# A nanobody against a bacterial translation initiation inhibitor

The target was a protein from Gammaproteobacteria annotated as a translation initiation inhibitor, or possibly one domain of it. Its binding site combined helices rich in charged residues with a loop bearing proline and phenylalanine rings.

Target sequence: MLRHYNEPTLGIPSFPGSHLVMDDHYIYLSGLTAADLPDGAALLGDIRAETHQIMEYLSRLLAHAECTLDDSVRVDVHLTDLALQADFDAVYARWFSAPFYPTRTCTVSPQLAGGASVEVTLMARRPQQR

Starting nanobody sequence: QVQLVESGGGLVQAGGSLRLSCAASGFTISTATLAWYRQAPGKQRELVAAINKNGDLMYADFVKGRFTISRGNAKNTVYLQMNSLSVEDTAVYYCATFVSGADRGGTVYWGQGTQVTVSS

Predicted structure:
Amino acid sequence: MLRHYNEPTLGIPSFPGSHLVMDDHYIYLSGLTAADLPDGAALLGDIRAETHQIMEYLSRLLAHAECTLDDSVRVDVHLTDLALQADFDAVYARWFSAPFYPTRTCTVSPQLAGGASVEVTLMARRPQQR
Amino acid sequence: QVQLVESGGGLVQAGGSLRLSCAASGFTISTATLAWYRQAPGKQRELVAAINKNGDLMYADFVKGRFTISRGNAKNTVYLQMNSLSVEDTAVYYCATFVSGADRGGTVYWGQGTQVTVSS
């Protein structure tokens, strides 16, 4: 059964997409940048602050589906510069139970929406019913 | 409150065995990720072994099948069975757990550590 959800504190998405879609097995989150977040404009250009707020909102979205970031199976990361990756990872890693991280791709995108430095897209698996 | 207490360390001859225990309180180990780390003098702390809530296991490459992490849910205790010990295994061994926090990510809780000394 397919369901759609938009987080009220993020407002209506500025693009033709939902914050969260889920079926019986998986949760699919739209990519987030700090520009998508409340008061996020003040964070742009600070990779650590952008990453923290993105991860907090991804966690909040997953909580709607009664999941946590440890239920993540796939993460796609888009940075505007790979030189930012060490600082991104320093914050990103704290949101998972090391060493059990989701699968990940990290690439460069020359420009991200709103002037953001990073965008994170995430997919999680719903806990199996008994 | 979350507490981890390691025990079982000591002096052992090379080729010998030790079993480390990590008694947990303040949370249930079957729902958490627990890990053993070690730190030798002058070296960085390094992962040895980990177990998550689903029973997935991870071992550092240097373990090479010699160590086994397990948990006894009835005793709320995580174990590290260490076999075929060598001098390079000499270190303080720490138990750690991750506790999810809403605002700043998770918190890693550490035990006090237990000394393992392997003599040649």

All structures and binding effects here were computed, not measured. Each candidate was made from the best design so far, called the parent, and compared with it.

In the starting model, the binder's Thr33, Leu47, Ala50, Asn52, Asp56 and Met58 gathered around target Pro99 and Phe100, and its Lys53 formed a salt bridge with target Asp71. The binder's third variable loop, CDR3, ran alongside the helices.

## CDR3 along the helices

With Ala102→Val/Gly105→Pro, the binder was predicted to hold the target more firmly, and this candidate became the parent. Both original residues had only grazed the surface. Val102 made a backbone hydrogen bond to target Ser59, while Pro105 settled against target His52, Arg94 and Trp95. Proline adds packing surface and restricts the backbone, which may have helped, but neither mutation was tested alone.

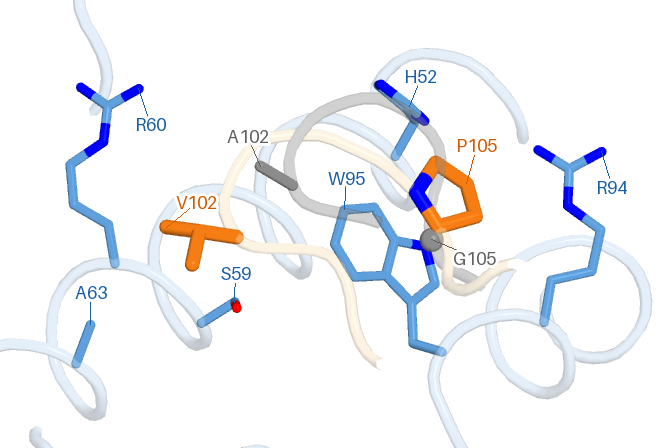
Ala102→Val/Gly105→Pro, with old side chains in gray, new ones in orange, and target residues including His52, Ser59, Arg94 and Trp95 in blue. Throughout, dashed lines are the polar contacts of just the one model drawn; a bond that most other predictions lack is treated as absent in the text.

The Arg104→Tyr/Pro105→Tyr variant was predicted to bind less tightly than the parent and was dropped. Tyr104 rested against target Glu56 and Trp95, where arginine had only brushed Trp95. However, Tyr105 lacked proline's contact with that tryptophan, and binder Gly106 lost its backbone hydrogen bond to target Arg94. Fitting two large rings may have displaced the loop.

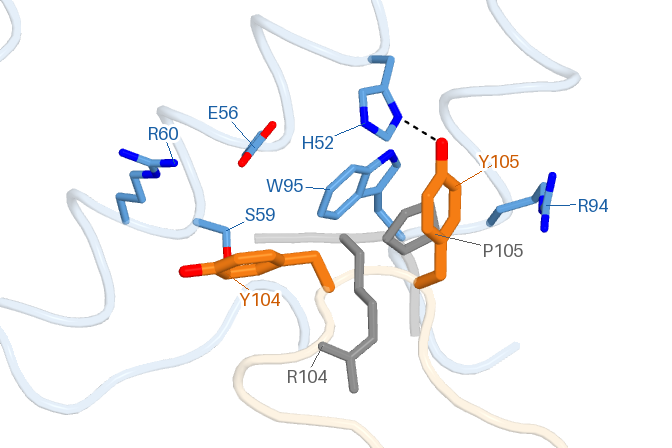
Arg104→Tyr/Pro105→Tyr beside target His52, Glu56, Arg94 and Trp95.

Asp103→Gly was a computed improvement on the parent and was carried forward. The aspartate had formed a salt bridge with target Arg60 but also sat near the negative charge of target Glu56. Glycine made a backbone hydrogen bond to target Ser59, and binder Val102 gained packing against Arg60. Less repulsion and a closer fit apparently outweighed the salt bridge.

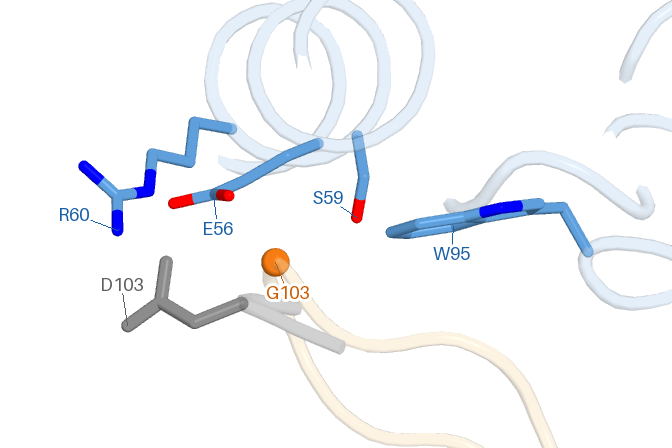
Asp103→Gly beside target Glu56, Ser59 and Arg60.

## CDR2 and CDR3 across the site

With Met58→Phe/Arg104→Tyr, the binder's modelled hold was far weaker, and the parent stayed. In CDR2, phenylalanine lay against target Pro99 and Phe100 as methionine had, but binder Ala50 lost contact with Pro99. Position 104 still only skimmed target Trp95. The rigid ring at 58 may have crowded its neighbours, although the penalty could not be assigned to either mutation.

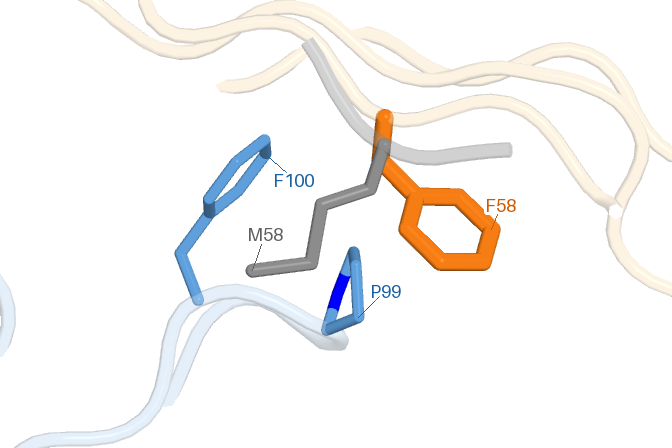
Met58→Phe beside target Pro99 and Phe100.

The Lys53→Ile/Gly103→Asn variant was expected to bind less tightly and was not kept. Isoleucine gave up the salt bridge to target Asp71 and found no lasting contact. Asn103 packed against target Arg60 and hydrogen-bonded to its backbone, replacing glycine's bond to Ser59, while binder Val102 came away from target Arg60 and Ala63. Either mutation could have been responsible.

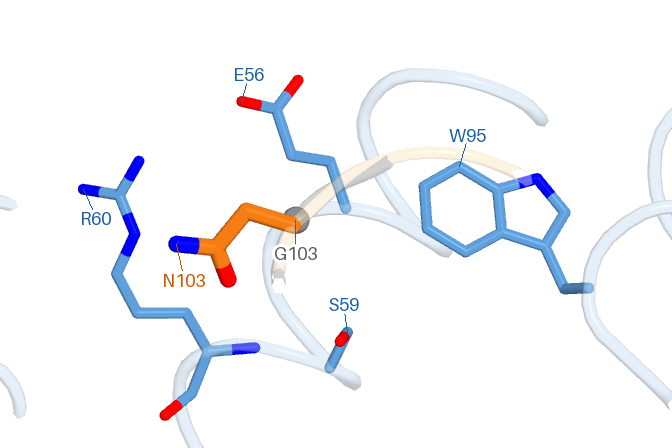
Gly103→Asn beside target Glu56, Ser59 and Arg60.

Val102→Tyr was a predicted regression from the parent, so valine remained. Valine had fitted against target Arg60 and Ala63, whereas tyrosine reached Ala63 and Thr68. A compact side chain seemed better suited to lying close to this helix.

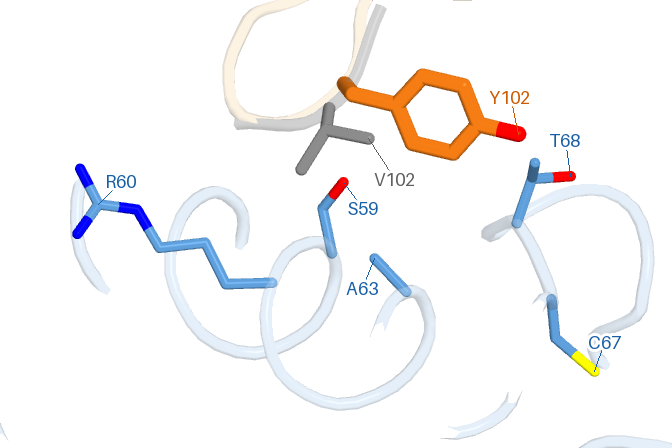
Val102→Tyr beside target Arg60, Ala63 and Thr68.

With Phe98→Leu in CDR3, the binder was computed to hold less firmly, and the mutation was discarded. Phenylalanine had touched target Phe96 and Ser97, but leucine reached only Ser97. The broad aromatic ring probably covered surface that the smaller hydrophobic side chain could not.

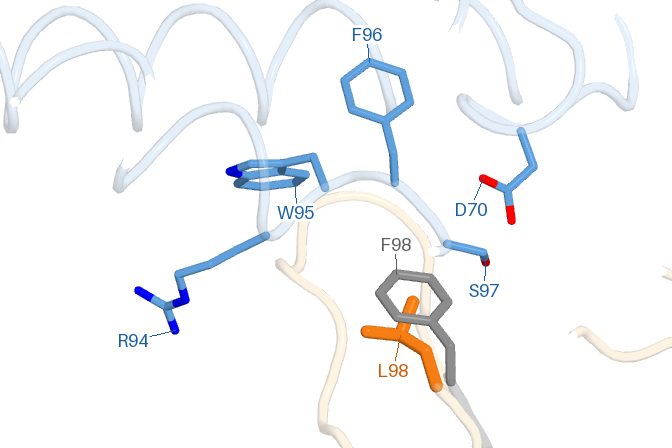
Phe98→Leu beside target Phe96 and Ser97.

The Met58→Val variant was predicted to bind about as tightly as the parent, which was retained. Valine preserved the packing against target Pro99 and Phe100, suggesting that methionine's length was unnecessary.

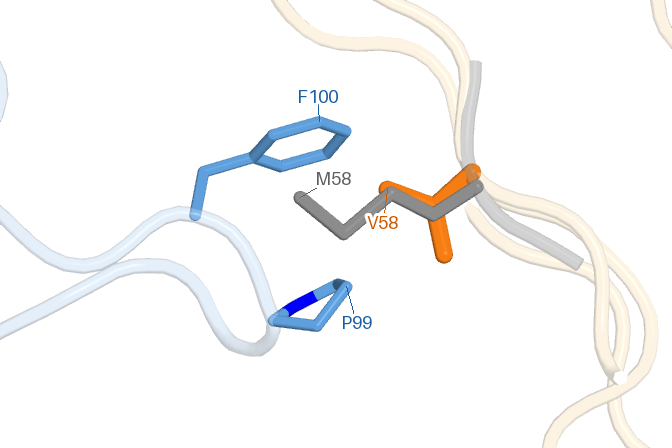
Met58→Val beside target Pro99 and Phe100.

## Around the target's aromatic loop

Gly106→Asn, in CDR3, was a modelled improvement and gave the next parent. The backbone hydrogen bond to target Arg94 survived, and asparagine added hydrogen bonds to target Ser97 and the backbone of Phe96. Its amide can both donate and accept such bonds, which plausibly suited this polar edge. Elsewhere, binder Phe98 shifted from target Phe96 to Ala98, and binder Ser100 gained packing with target Thr68 and a hydrogen bond to Asp70.

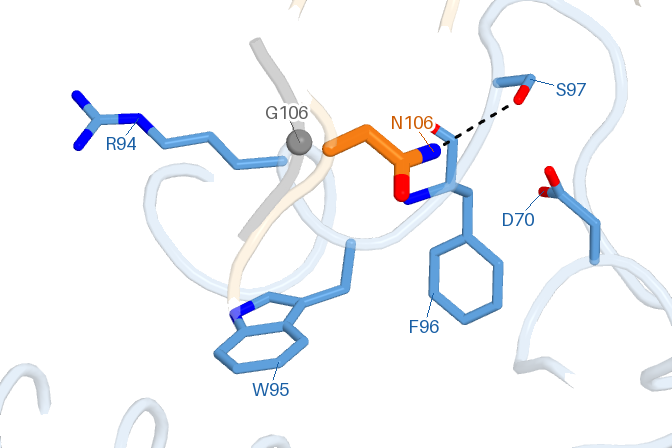
Gly106→Asn beside target Arg94, Phe96 and Ser97.

With Met58→Ser, the binder was expected to hold about as firmly, and methionine stayed. The small serine touched target Phe100 but no longer Pro99, and binder Ser100 lost its bond to target Asp70. Neither lost contact appeared essential.

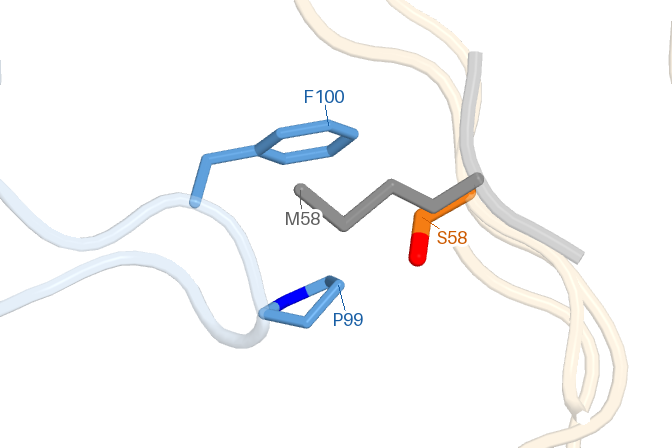
Met58→Ser beside target Pro99 and Phe100.

The Arg104→Leu variant roughly matched the parent in predicted binding and was not adopted. Leucine, like arginine, only grazed target Trp95. Binder Ser100 lost its contacts with target Thr68 and Asp70 at no evident cost.

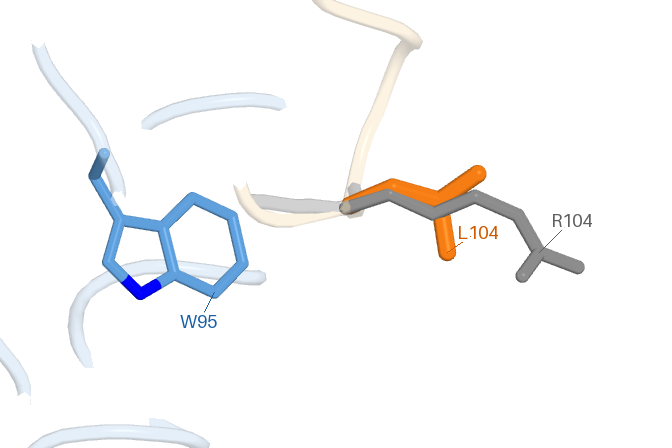
Arg104→Leu beside target Trp95.

Arg104→Gln brought essentially no computed change, so the parent stood. Glutamine also skimmed target Trp95, and the same contacts of binder Ser100 disappeared. Charged, hydrophobic and neutral polar residues had now fared alike at 104, as would be expected at the rim of an interface.

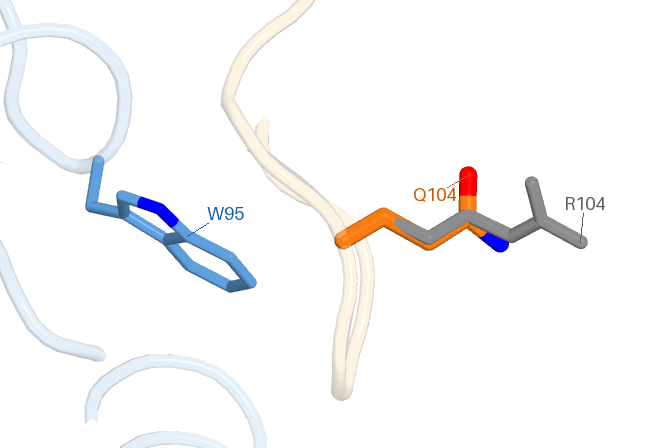
Arg104→Gln beside target Trp95.

## The edges and helical face of the site

With Ser100→Pro/Arg104→Leu, the binder was predicted to hold less firmly, and the pair was dropped. Pro100 kept the packing with target Thr68 but lacked serine's bond to Asp70. Leu104 remained marginal, and binder Gly101 gained a backbone bond to target Ser59. Because leucine alone had been neutral, proline was the likelier cause. The Asp70 bond had been lost harmlessly before, so the contacts did not explain the result; backbone strain was one possibility.

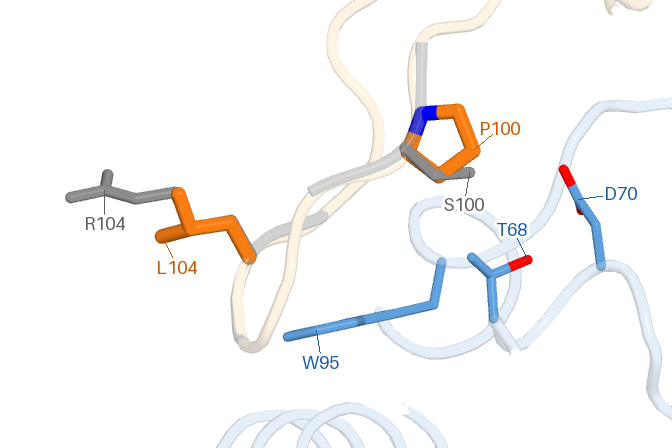
Ser100→Pro/Arg104→Leu beside target Thr68, Asp70 and Trp95.

The Met58→His variant was modelled to bind about as tightly as the parent and did not replace it. Histidine maintained contact with target Pro99 and Phe100, while binder Ser100 let go of target Thr68 and Asp70. A ring as such therefore seemed acceptable at 58.

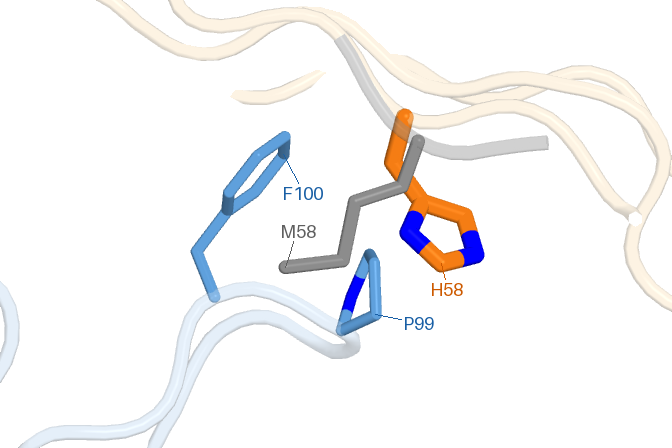
Met58→His beside target Pro99 and Phe100.

Val102→Asp/Asn106→Asp was a large predicted regression and was discarded. Asp102 lost valine's packing with target Arg60 and Ala63, and Asp106 lost asparagine's hydrogen bonds, merely brushing target Arg94. Contacts made by binder Ser100 and Gly103 vanished too. Carboxylates are costly to remove from water and may have been repelled by the site's acidic residues, but their separate effects were unknown.

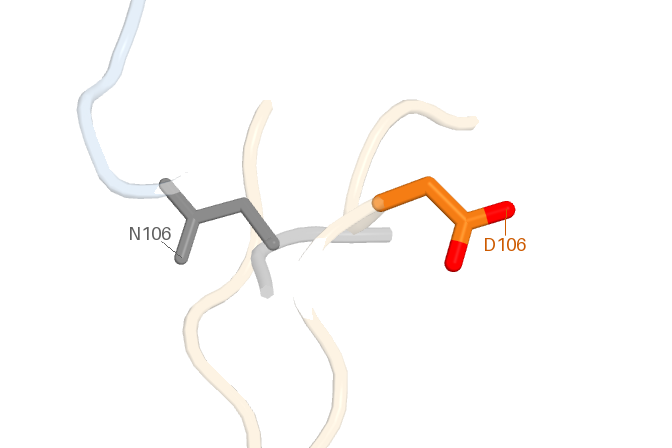
Asn106→Asp, with the old binder laid onto the new pose and no target residue near enough to draw.

With Gly103→Tyr, the binder's computed hold was weaker, and glycine remained. Tyrosine gave up the backbone bond to target Ser59 and took over the packing against Arg60 and Ala63 from binder Val102. Aspartate, asparagine and tyrosine at 103 had each left Val102 without its Arg60 contact, suggesting that a side chain here got in the way.

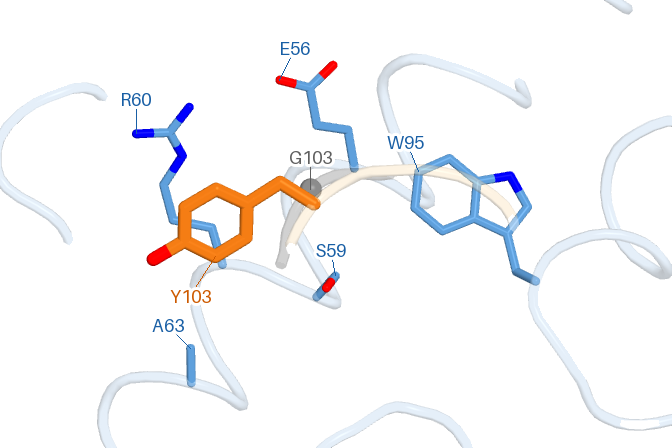
Gly103→Tyr beside target Ser59, Arg60 and Ala63.

## The whole interface

The best design carried Ala102→Val/Asp103→Gly/Gly105→Pro/Gly106→Asn. It was predicted to bind far better than the starting nanobody, with a confidently modelled interface.

Final sequence: QVQLVESGGGLVQAGGSLRLSCAASGFTISTATLAWYRQAPGKQRELVAAINKNGDLMYADFVKGRFTISRGNAKNTVYLQMNSLSVEDTAVYYCATFVSGVGRPNTVYWGQGTQVTVSS

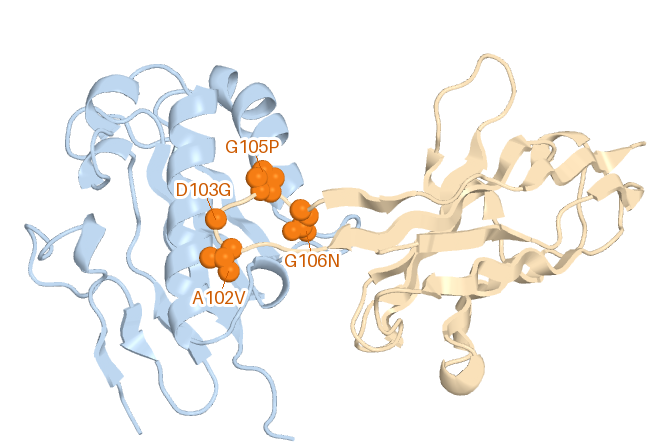
The final complex, with the target in pale blue, the binder in pale orange, and side chains that differ from the start as orange spheres.

The predictions favored a CDR3 that lay close to the target: compact valine at 102 against Arg60 and Ala63, glycine at 103 beside Ser59, proline at 105 against His52, Arg94 and Trp95, and a neutral amide at 106 bonding to Phe96 and Ser97. They also favored keeping the binder's aromatic Phe98 and, less certainly, its Lys53 salt bridge and the CDR2 packing around target Pro99 and Phe100.

Binder positions 58 and 104 tolerated varied side chains, though not phenylalanine and tyrosine together. The predictions also argued against bulky rings at 102 or 103, paired tyrosines at 104 and 105, paired negative charges at 102 and 106, and probably proline at 100.